Shaping a minibinder against a Syntrophothermus ligand-binding domain

A surface that mixes aromatic rings with charged groups poses a chemical problem: a binder must cover the nonpolar parts without burying charges that lack a partner. The surface here belonged to a transcriptional activator ligand-binding domain protein from Syntrophothermus, and the binder was a 94-residue minibinder. All structures and binding outcomes were computed, and none was checked by experiment.

Target sequence: MAGTGEVRRLEELRVASIRQDMPIHELSEVINRLVRFVKEKGIGAGKPMAIYYDKEFNPERADIEVCVPVTNPFPNEGDIRCRILPAGKYLVITHEGAYDTIKAGYERLLHYAQEEGYRIIGPPREVYIVGPGSQETPSAWKTEIYFPVLG

Starting binder: SVEEEFQKRLSEVIKKAKKMSDKELRKALYNVAKEFAKRGVSAKEFRRYVEEYIKRFKKELDEEDFDIVMLMQALVGRLLGGRLAGRKILSEFR

Predicted starting complex, target first:
């Protein structure tokens, strides 16, 4: 996954989820709260992710769903929901670097979609493989970008 | 310089962080990022300022302080980066 776009067929994925409008500076706290929740219950099964639903990004009020994969279903607790992310075909790229550079990853995936004839049919997800809290410098951060597609 | 002002402001937030809730800390970092962005500091310039801050103060930053600096960098990247998760990215395939 060396920064070249690829197609993956994913199975459905059970996640713990928080979806809300939030100012962008609260995103990391929402991620941390959800990670702590799944850790406390002993059901964590993967890296946290964010799904960005807005067509136009507003940093003061963004519609974001934070998800953490889980091994088992659990009853909803307040704003934390148990739900299934859909199976299907996804374009994926791994981006390395600080978040101000992530646009290049999106551009590569869009180019790949055009070249290969895929149609993007839903919001992107960012999966945070290595990020803040890793003790790595930002040049070593890794984010997988997913777009659901048809074609 | 603008860089020295930024570094001073980041140090002030770090010194006060023990007295802040998580939400207060993130808002304080956001206010710093907004102030300097309004003064024309680009995302790339912010990244350089943070890199220089780490080099200069590495011996003085414990693990928690380093995490705060990383939160600042992540926040600036999301705030000022070229993420186009909105209309423009999706509309190119309509």
């Amino acid at each position: 996954m060396a920064g070249t776009g690829e197609v993956r067929r994913l199975e459905e994925l059970r996640v713990a989820s928080i979806r809300q409008d939030m100012p962008i500076h609260e995103l990391s706290e929402v991620i941390n709260r959800l990670v702590r929740f799944v850790k406390e219950k002993g059901i964590g099964a993967g890296k946290p992710m964010a799904i960005y639903y807005d067509k136009e990004f507003n940093p003061e009020r963004a519609d974001i769903e934070v998800c953490v994969p889980v091994t088992n279903p659990f009853p909803n607790e307040g704003d934390i929901r148990c739900r299934i992310l859909p199976a299907g075909k996804y374009l994926v790229i791994t981006h390395e670097g600080a978040y101000d550079t992530i646009k290049a990853g999106y551009e590569r995936l869009l180019h790949y979609a055009q070249e290969e004839g895929y149609r993007i049919i839903g919001p992107p997800r960012e999966v945070y493989i290595v990020g803040p809290g890793s003790q790595e410098t930002p040049s070593a951060w890794k984010t997988e970008i997913y777009f659901p597609v048809l074609g | 310089s603008v860089e020295e002002e930024f570094q001073k402001r980041l140090s002030e937030v770090i010194k006060k962080a023990k007295k802040m809730s998580d939400k207060e800390l993130r808002k304080a970092l956001y206010n710093v990022a907004k102030e300097f962005a309004k003064r024309g500091v680009s995302a790339k310039e912010f990244r350089r300022y943070v890199e220089e801050y780490i080099k200069r103060f590495k011996k003085e930053l414990d693990e928690e302080d380093f995490d705060i600096v990383m939160l600042m960098q992540a926040l600036v990247g999301r705030l000022l980066g070229g993420r186009l998760a909105g209309r423009k990215i999706l509309s190119e395939f309509r």

In the starting model, the binder's fourth helix lay against target Tyr99, Pro132 and Trp141, its second helix met the region around His25, and its C-terminal loop reached toward Tyr52 and Glu126. Each mutant was compared with the parent sequence, meaning the best design up to that point. Replacements always refer to the binder.

The first mutant, p.Arg83Lys with p.Lys88Leu, was predicted to destabilize the complex. In the loop, Arg83 had rested against target Tyr52 and formed a salt bridge with Glu126. Lysine kept the charge but neither contact, only grazing Phe57. Leu88 found target Lys103 and Glu107, which may have been poor compensation for the lost ion pair.

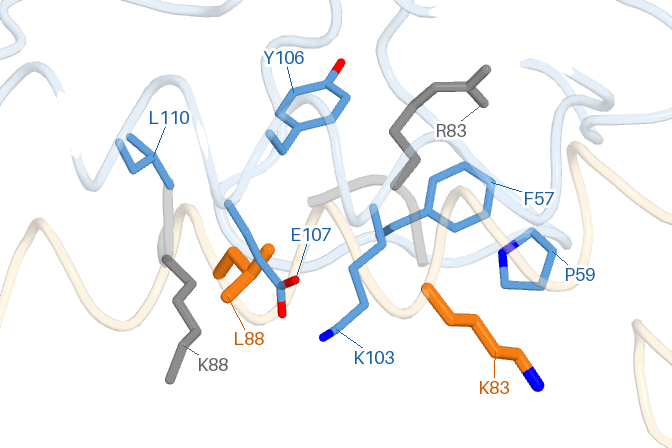
Replacements p.Arg83Lys and p.Lys88Leu near target Phe57, Lys103 and Glu107, with old side chains gray, new ones orange and target residues blue. These views use one predicted model apiece and draw its polar contacts as dashes; some don't hold up in repeat predictions, and the text doesn't count them.

Pairing p.Phe93Trp with p.Arg94Gln at the C-terminus was expected to make little difference. Binder Phe93 had touched target Leu110 and Ile120, while the larger tryptophan spread over Lys55 and Ile120 through Pro123. Glutamine removed a positive charge near target Lys55. These apparent gains did not register, and the parent sequence stayed.

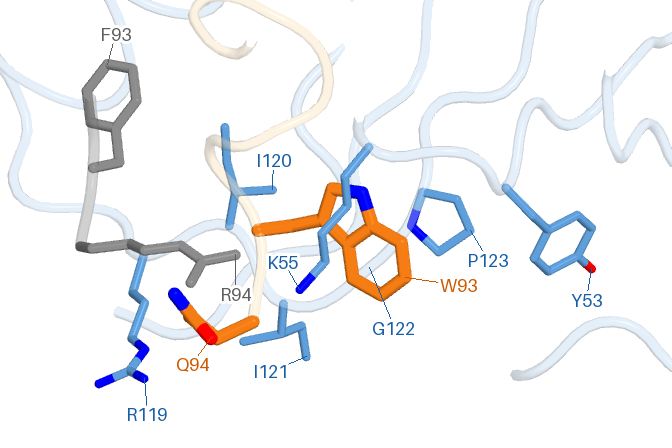
Replacements p.Phe93Trp and p.Arg94Gln beside target Lys55 and Arg119 through Pro123.

In the fourth helix, p.Leu71Ala with p.Ala74Ile was expected to hurt. Binder Leu71 had only brushed target Ser28, and alanine made no lasting contact. Ile74 met the same Tyr99, Pro132 and Trp141 as alanine had, but binder Glu63 and Phe66 came away from Gln135. The branched side chain may have propped the helix off the surface.

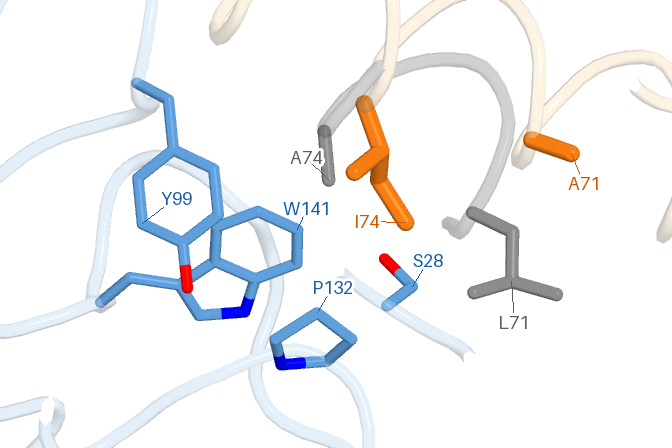
Replacements p.Leu71Ala and p.Ala74Ile with target Ser28, Tyr99, Pro132 and Trp141.

The combination of p.Arg26Gly and p.Glu63Pro was predicted to stabilize the complex greatly. In the second helix, glycine gave up the arginine's contacts with target Ser28 and Glu29, while nearby binder Asp22 gained Glu29 and a salt bridge to Arg36. In the fourth, Pro63 made a backbone hydrogen bond to target Gln135, which glutamate had simply leaned on, and Phe66 reached Thr137. Losing a long side chain and stiffening the backbone may have let both helices settle, though neither replacement was tested alone. This became the parent sequence.

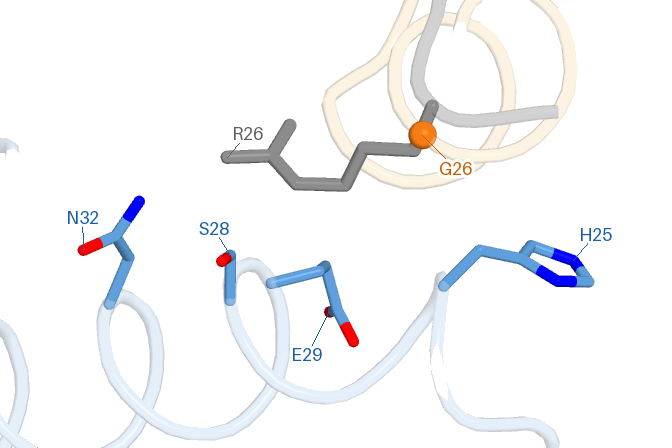
Replacement p.Arg26Gly near target His25, Ser28, Glu29 and Asn32.

On that background, p.Lys88Leu with p.Phe93Trp was predicted to be tolerated, without benefit. Both loop residues had been largely idle. Leucine now reached target Leu110 and tryptophan covered Lys55, Ile120, Gly122 and Pro123, but binder Leu90 lost Phe147. The tail seemed to be trading one contact for another, and neither replacement was kept.

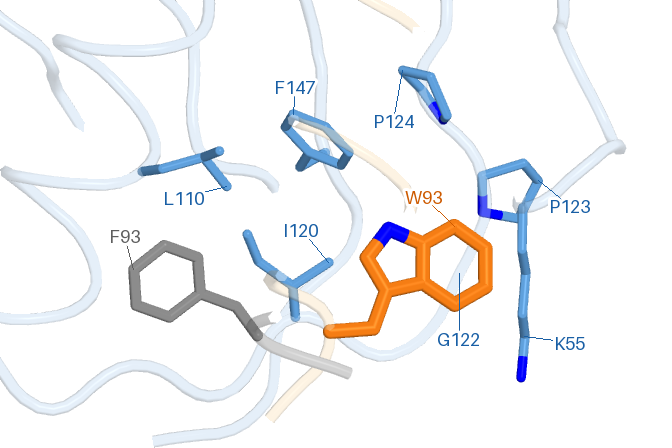
Replacement p.Phe93Trp with target Lys55, Ile120, Gly122 and Pro123.

The mutant carrying p.Gly77Trp and p.Arg83His was far inferior by the score. It could not be placed reliably on the target, so its contacts were uncertain. Binder Gly77 had sat close to target Tyr99 and Asp100, perhaps with no room for an indole. Histidine, short and mostly neutral, was also an unlikely substitute for arginine at Tyr52 and Glu126.

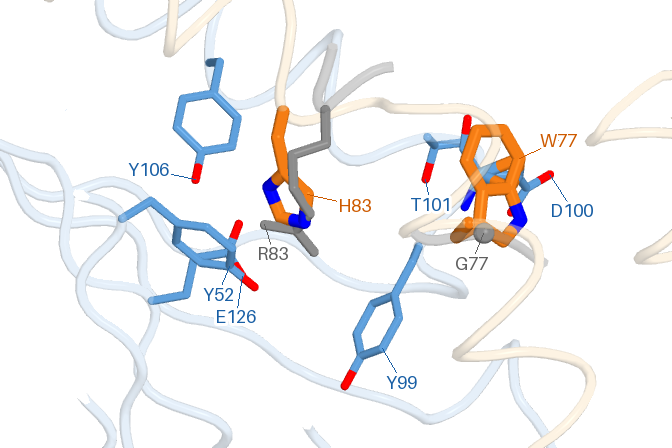
Replacements p.Gly77Trp and p.Arg83His with target Tyr52, Tyr99, Asp100 and Glu126.

Together, p.Leu75Phe and p.Leu90Ser were predicted to be severely damaging. In the fourth helix, Leu75 had touched target Ile24 and His25, but phenylalanine kept only His25. In the loop, Leu90 had nestled among target Leu110, Pro124 and Phe147, whereas the small, polar serine lay against Lys55. Lost hydrophobic packing at either position could explain the result.

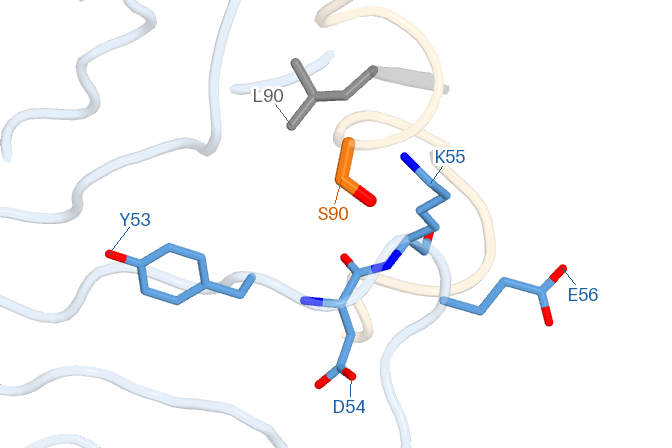
Replacement p.Leu90Ser beside target Tyr53 through Glu56.

Introducing p.Leu71Glu and p.Phe93Leu left predicted binding about the same. Glutamate turned a glancing contact with target Ser28 into a hydrogen bond, and Leu93 settled on Ile120, while binder Leu90 again lost Phe147. A new hydrogen bond can bring little when it merely replaces bonds to water. The parent sequence was retained.

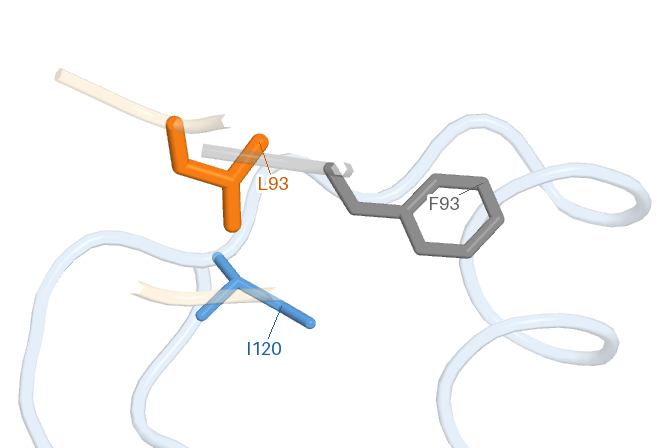
Replacement p.Phe93Leu next to target Ile120.

Next, p.Arg78Phe with p.Ile89Arg was predicted to be advantageous. Arg78, in the fourth helix, had lain among target Ile24, Leu27 and Tyr99 and hydrogen-bonded to Tyr128. Phenylalanine lost that bond but kept all three neighbors, plausibly suiting their nonpolar surfaces better than a charged group did. Arg89 gave up the isoleucine's contact with target Leu110 and found no regular partner, while binder Gly81 gained a backbone-to-backbone hydrogen bond with Lys103. The credit could not be divided, and both replacements entered the parent sequence.

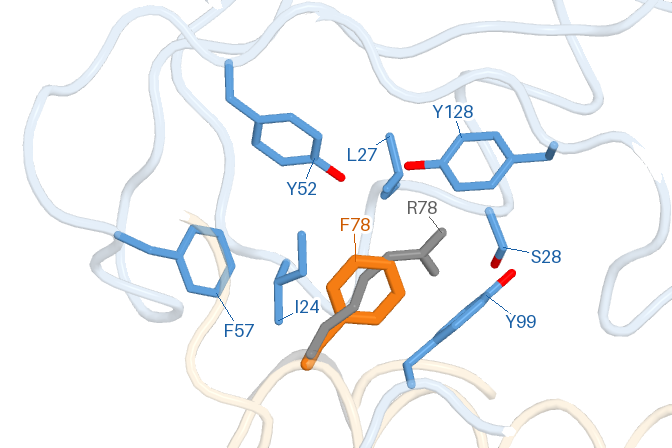
Replacement p.Arg78Phe among target Ile24, Leu27, Tyr99 and Tyr128.

With p.Ala43Gln and p.Asp67Asn, the complex was predicted to be strongly destabilized. Gln43, in the third helix, still touched target Asp100, and Asn67, in the fourth, still hydrogen-bonded to Gln135, so the direct contacts did not explain the drop. Elsewhere, binder Ala74 lost Pro132 and Gly81 lost its bond to Lys103, suggesting a subtly displaced helix.

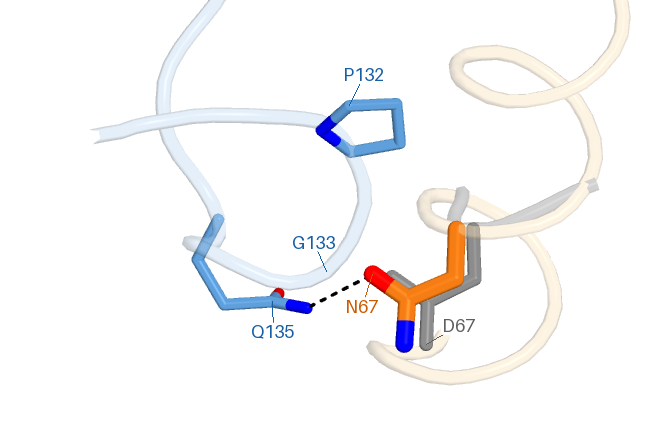
Replacement p.Asp67Asn near target Pro132, Gly133 and Gln135.

A mutant with p.Asp22Glu and p.Arg83Glu was inferior by the score. Glu22 added a hydrogen bond to target Asn32 and a salt bridge to Arg36. Binder Arg83, however, had by now been enclosed by target Tyr52, Phe57, Ile102 and Tyr106 while pairing with Glu126. Glutamate held none of these, probably being repelled by Glu126, and neighboring binder Leu84 lost Tyr52 and Phe57.

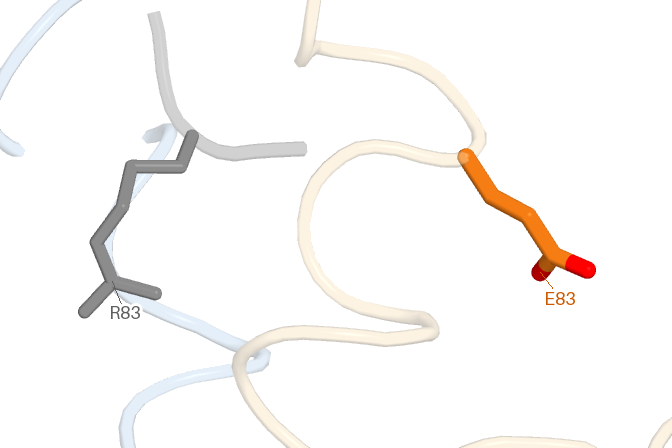
Replacement p.Arg83Glu, with no target residue near enough to be drawn.

The replacements p.Ala74Thr and p.Ala85Lys were expected to hurt badly. Threonine kept target Tyr99 but lost Pro132 and Trp141, and binder Pro63 and Phe66 lost contacts along Gln135 to Thr137. As with isoleucine, a branched residue at position 74 may have been too bulky. In the loop, Lys85 lost target Glu107 and stayed beside the like-charged Lys103.

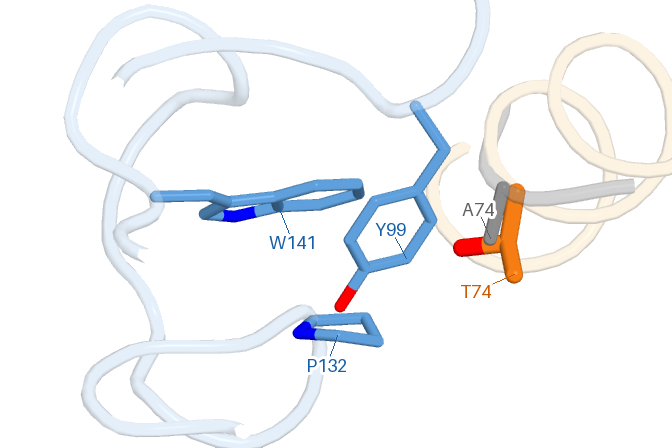
Replacement p.Ala74Thr facing target Tyr99, Pro132 and Trp141.

Combining p.Lys27Arg with p.Asp67Gly was predicted to be highly damaging. Arg27, in the second helix, let go of target His25, and Gly67 lost the hydrogen bond to Gln135. The whole binder shifted, and its Arg83 no longer lay against Glu126. Glycine may have both removed an anchor and loosened the helix.

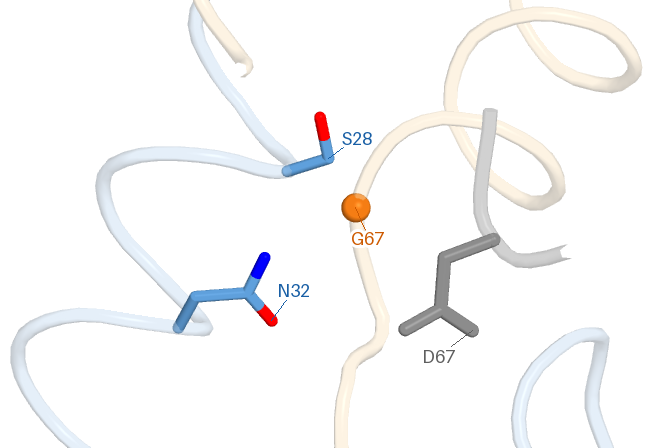
Replacement p.Asp67Gly with target Ser28 and Asn32.

Reversing two charges, through p.Asp67Lys and p.Arg83Glu, gave a mutant far inferior by the score. Lys67 only skimmed target Gln135, without the hydrogen bond, and Glu83 lost the aromatic enclosure and the salt bridge to Glu126. The drop exceeded that of the earlier Glu83 mutant, hinting at a separate cost at position 67.

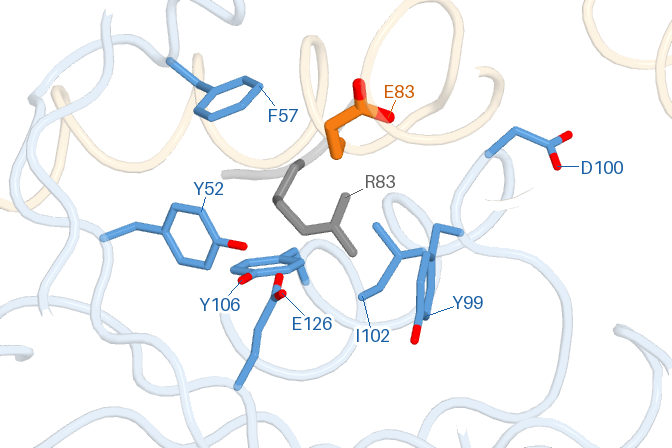
Replacement p.Arg83Glu with target Tyr52, Phe57, Tyr106 and Glu126.

The pair p.Arg83Lys and p.Arg89Met was expected to hurt. This time lysine kept the salt bridge to target Glu126 and the surrounding rings, and Met89 reached Leu110. Yet binder Gly81, Leu84 and Ala85 lost contacts with Lys103, Tyr52 and Glu107, respectively. Arginine's flat guanidinium group may have organized this loop better, although methionine could have shared the blame.

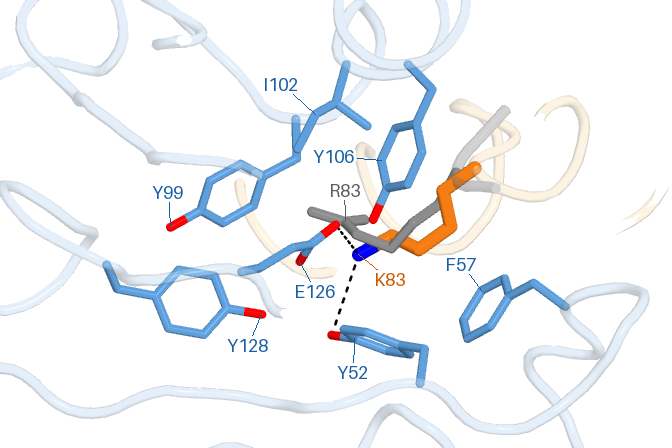
Replacement p.Arg83Lys among target Tyr52, Phe57, Ile102, Tyr106 and Glu126.

The best design therefore carried p.Arg26Gly, p.Glu63Pro, p.Arg78Phe and p.Ile89Arg. It was predicted to bind far better than the starting binder, with a confidently modelled interface.

Final binder: SVEEEFQKRLSEVIKKAKKMSDKELGKALYNVAKEFAKRGVSAKEFRRYVEEYIKRFKKELDPEDFDIVMLMQALVGFLLGGRLAGRKRLSEFR

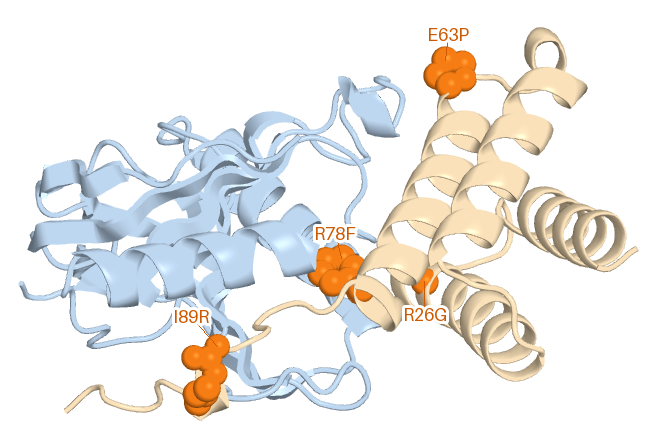
The final complex, with the target pale blue, the binder pale orange and side chains that differ from the start as orange spheres.

Because replacements came in pairs, the lessons for single positions remained inferences. The predictions favored a closely seated fourth helix, with small residues at binder positions 74 and 77 near target Tyr99, phenylalanine at 78 against Ile24 and Leu27, and Pro63 and Asp67 bonding to Gln135. They favored Gly26 alongside Pro63, Arg89 alongside Phe78, and keeping leucine at 75 and 90. In the loop they preferred arginine at 83, surrounded by target aromatic rings and paired with Glu126. Extra contacts at binder positions 88 and 93 brought no evident predicted gain. The changes to avoid were added bulk at 74 or 77, loss of aspartate at 67, and any substitute tried for Arg83, even lysine.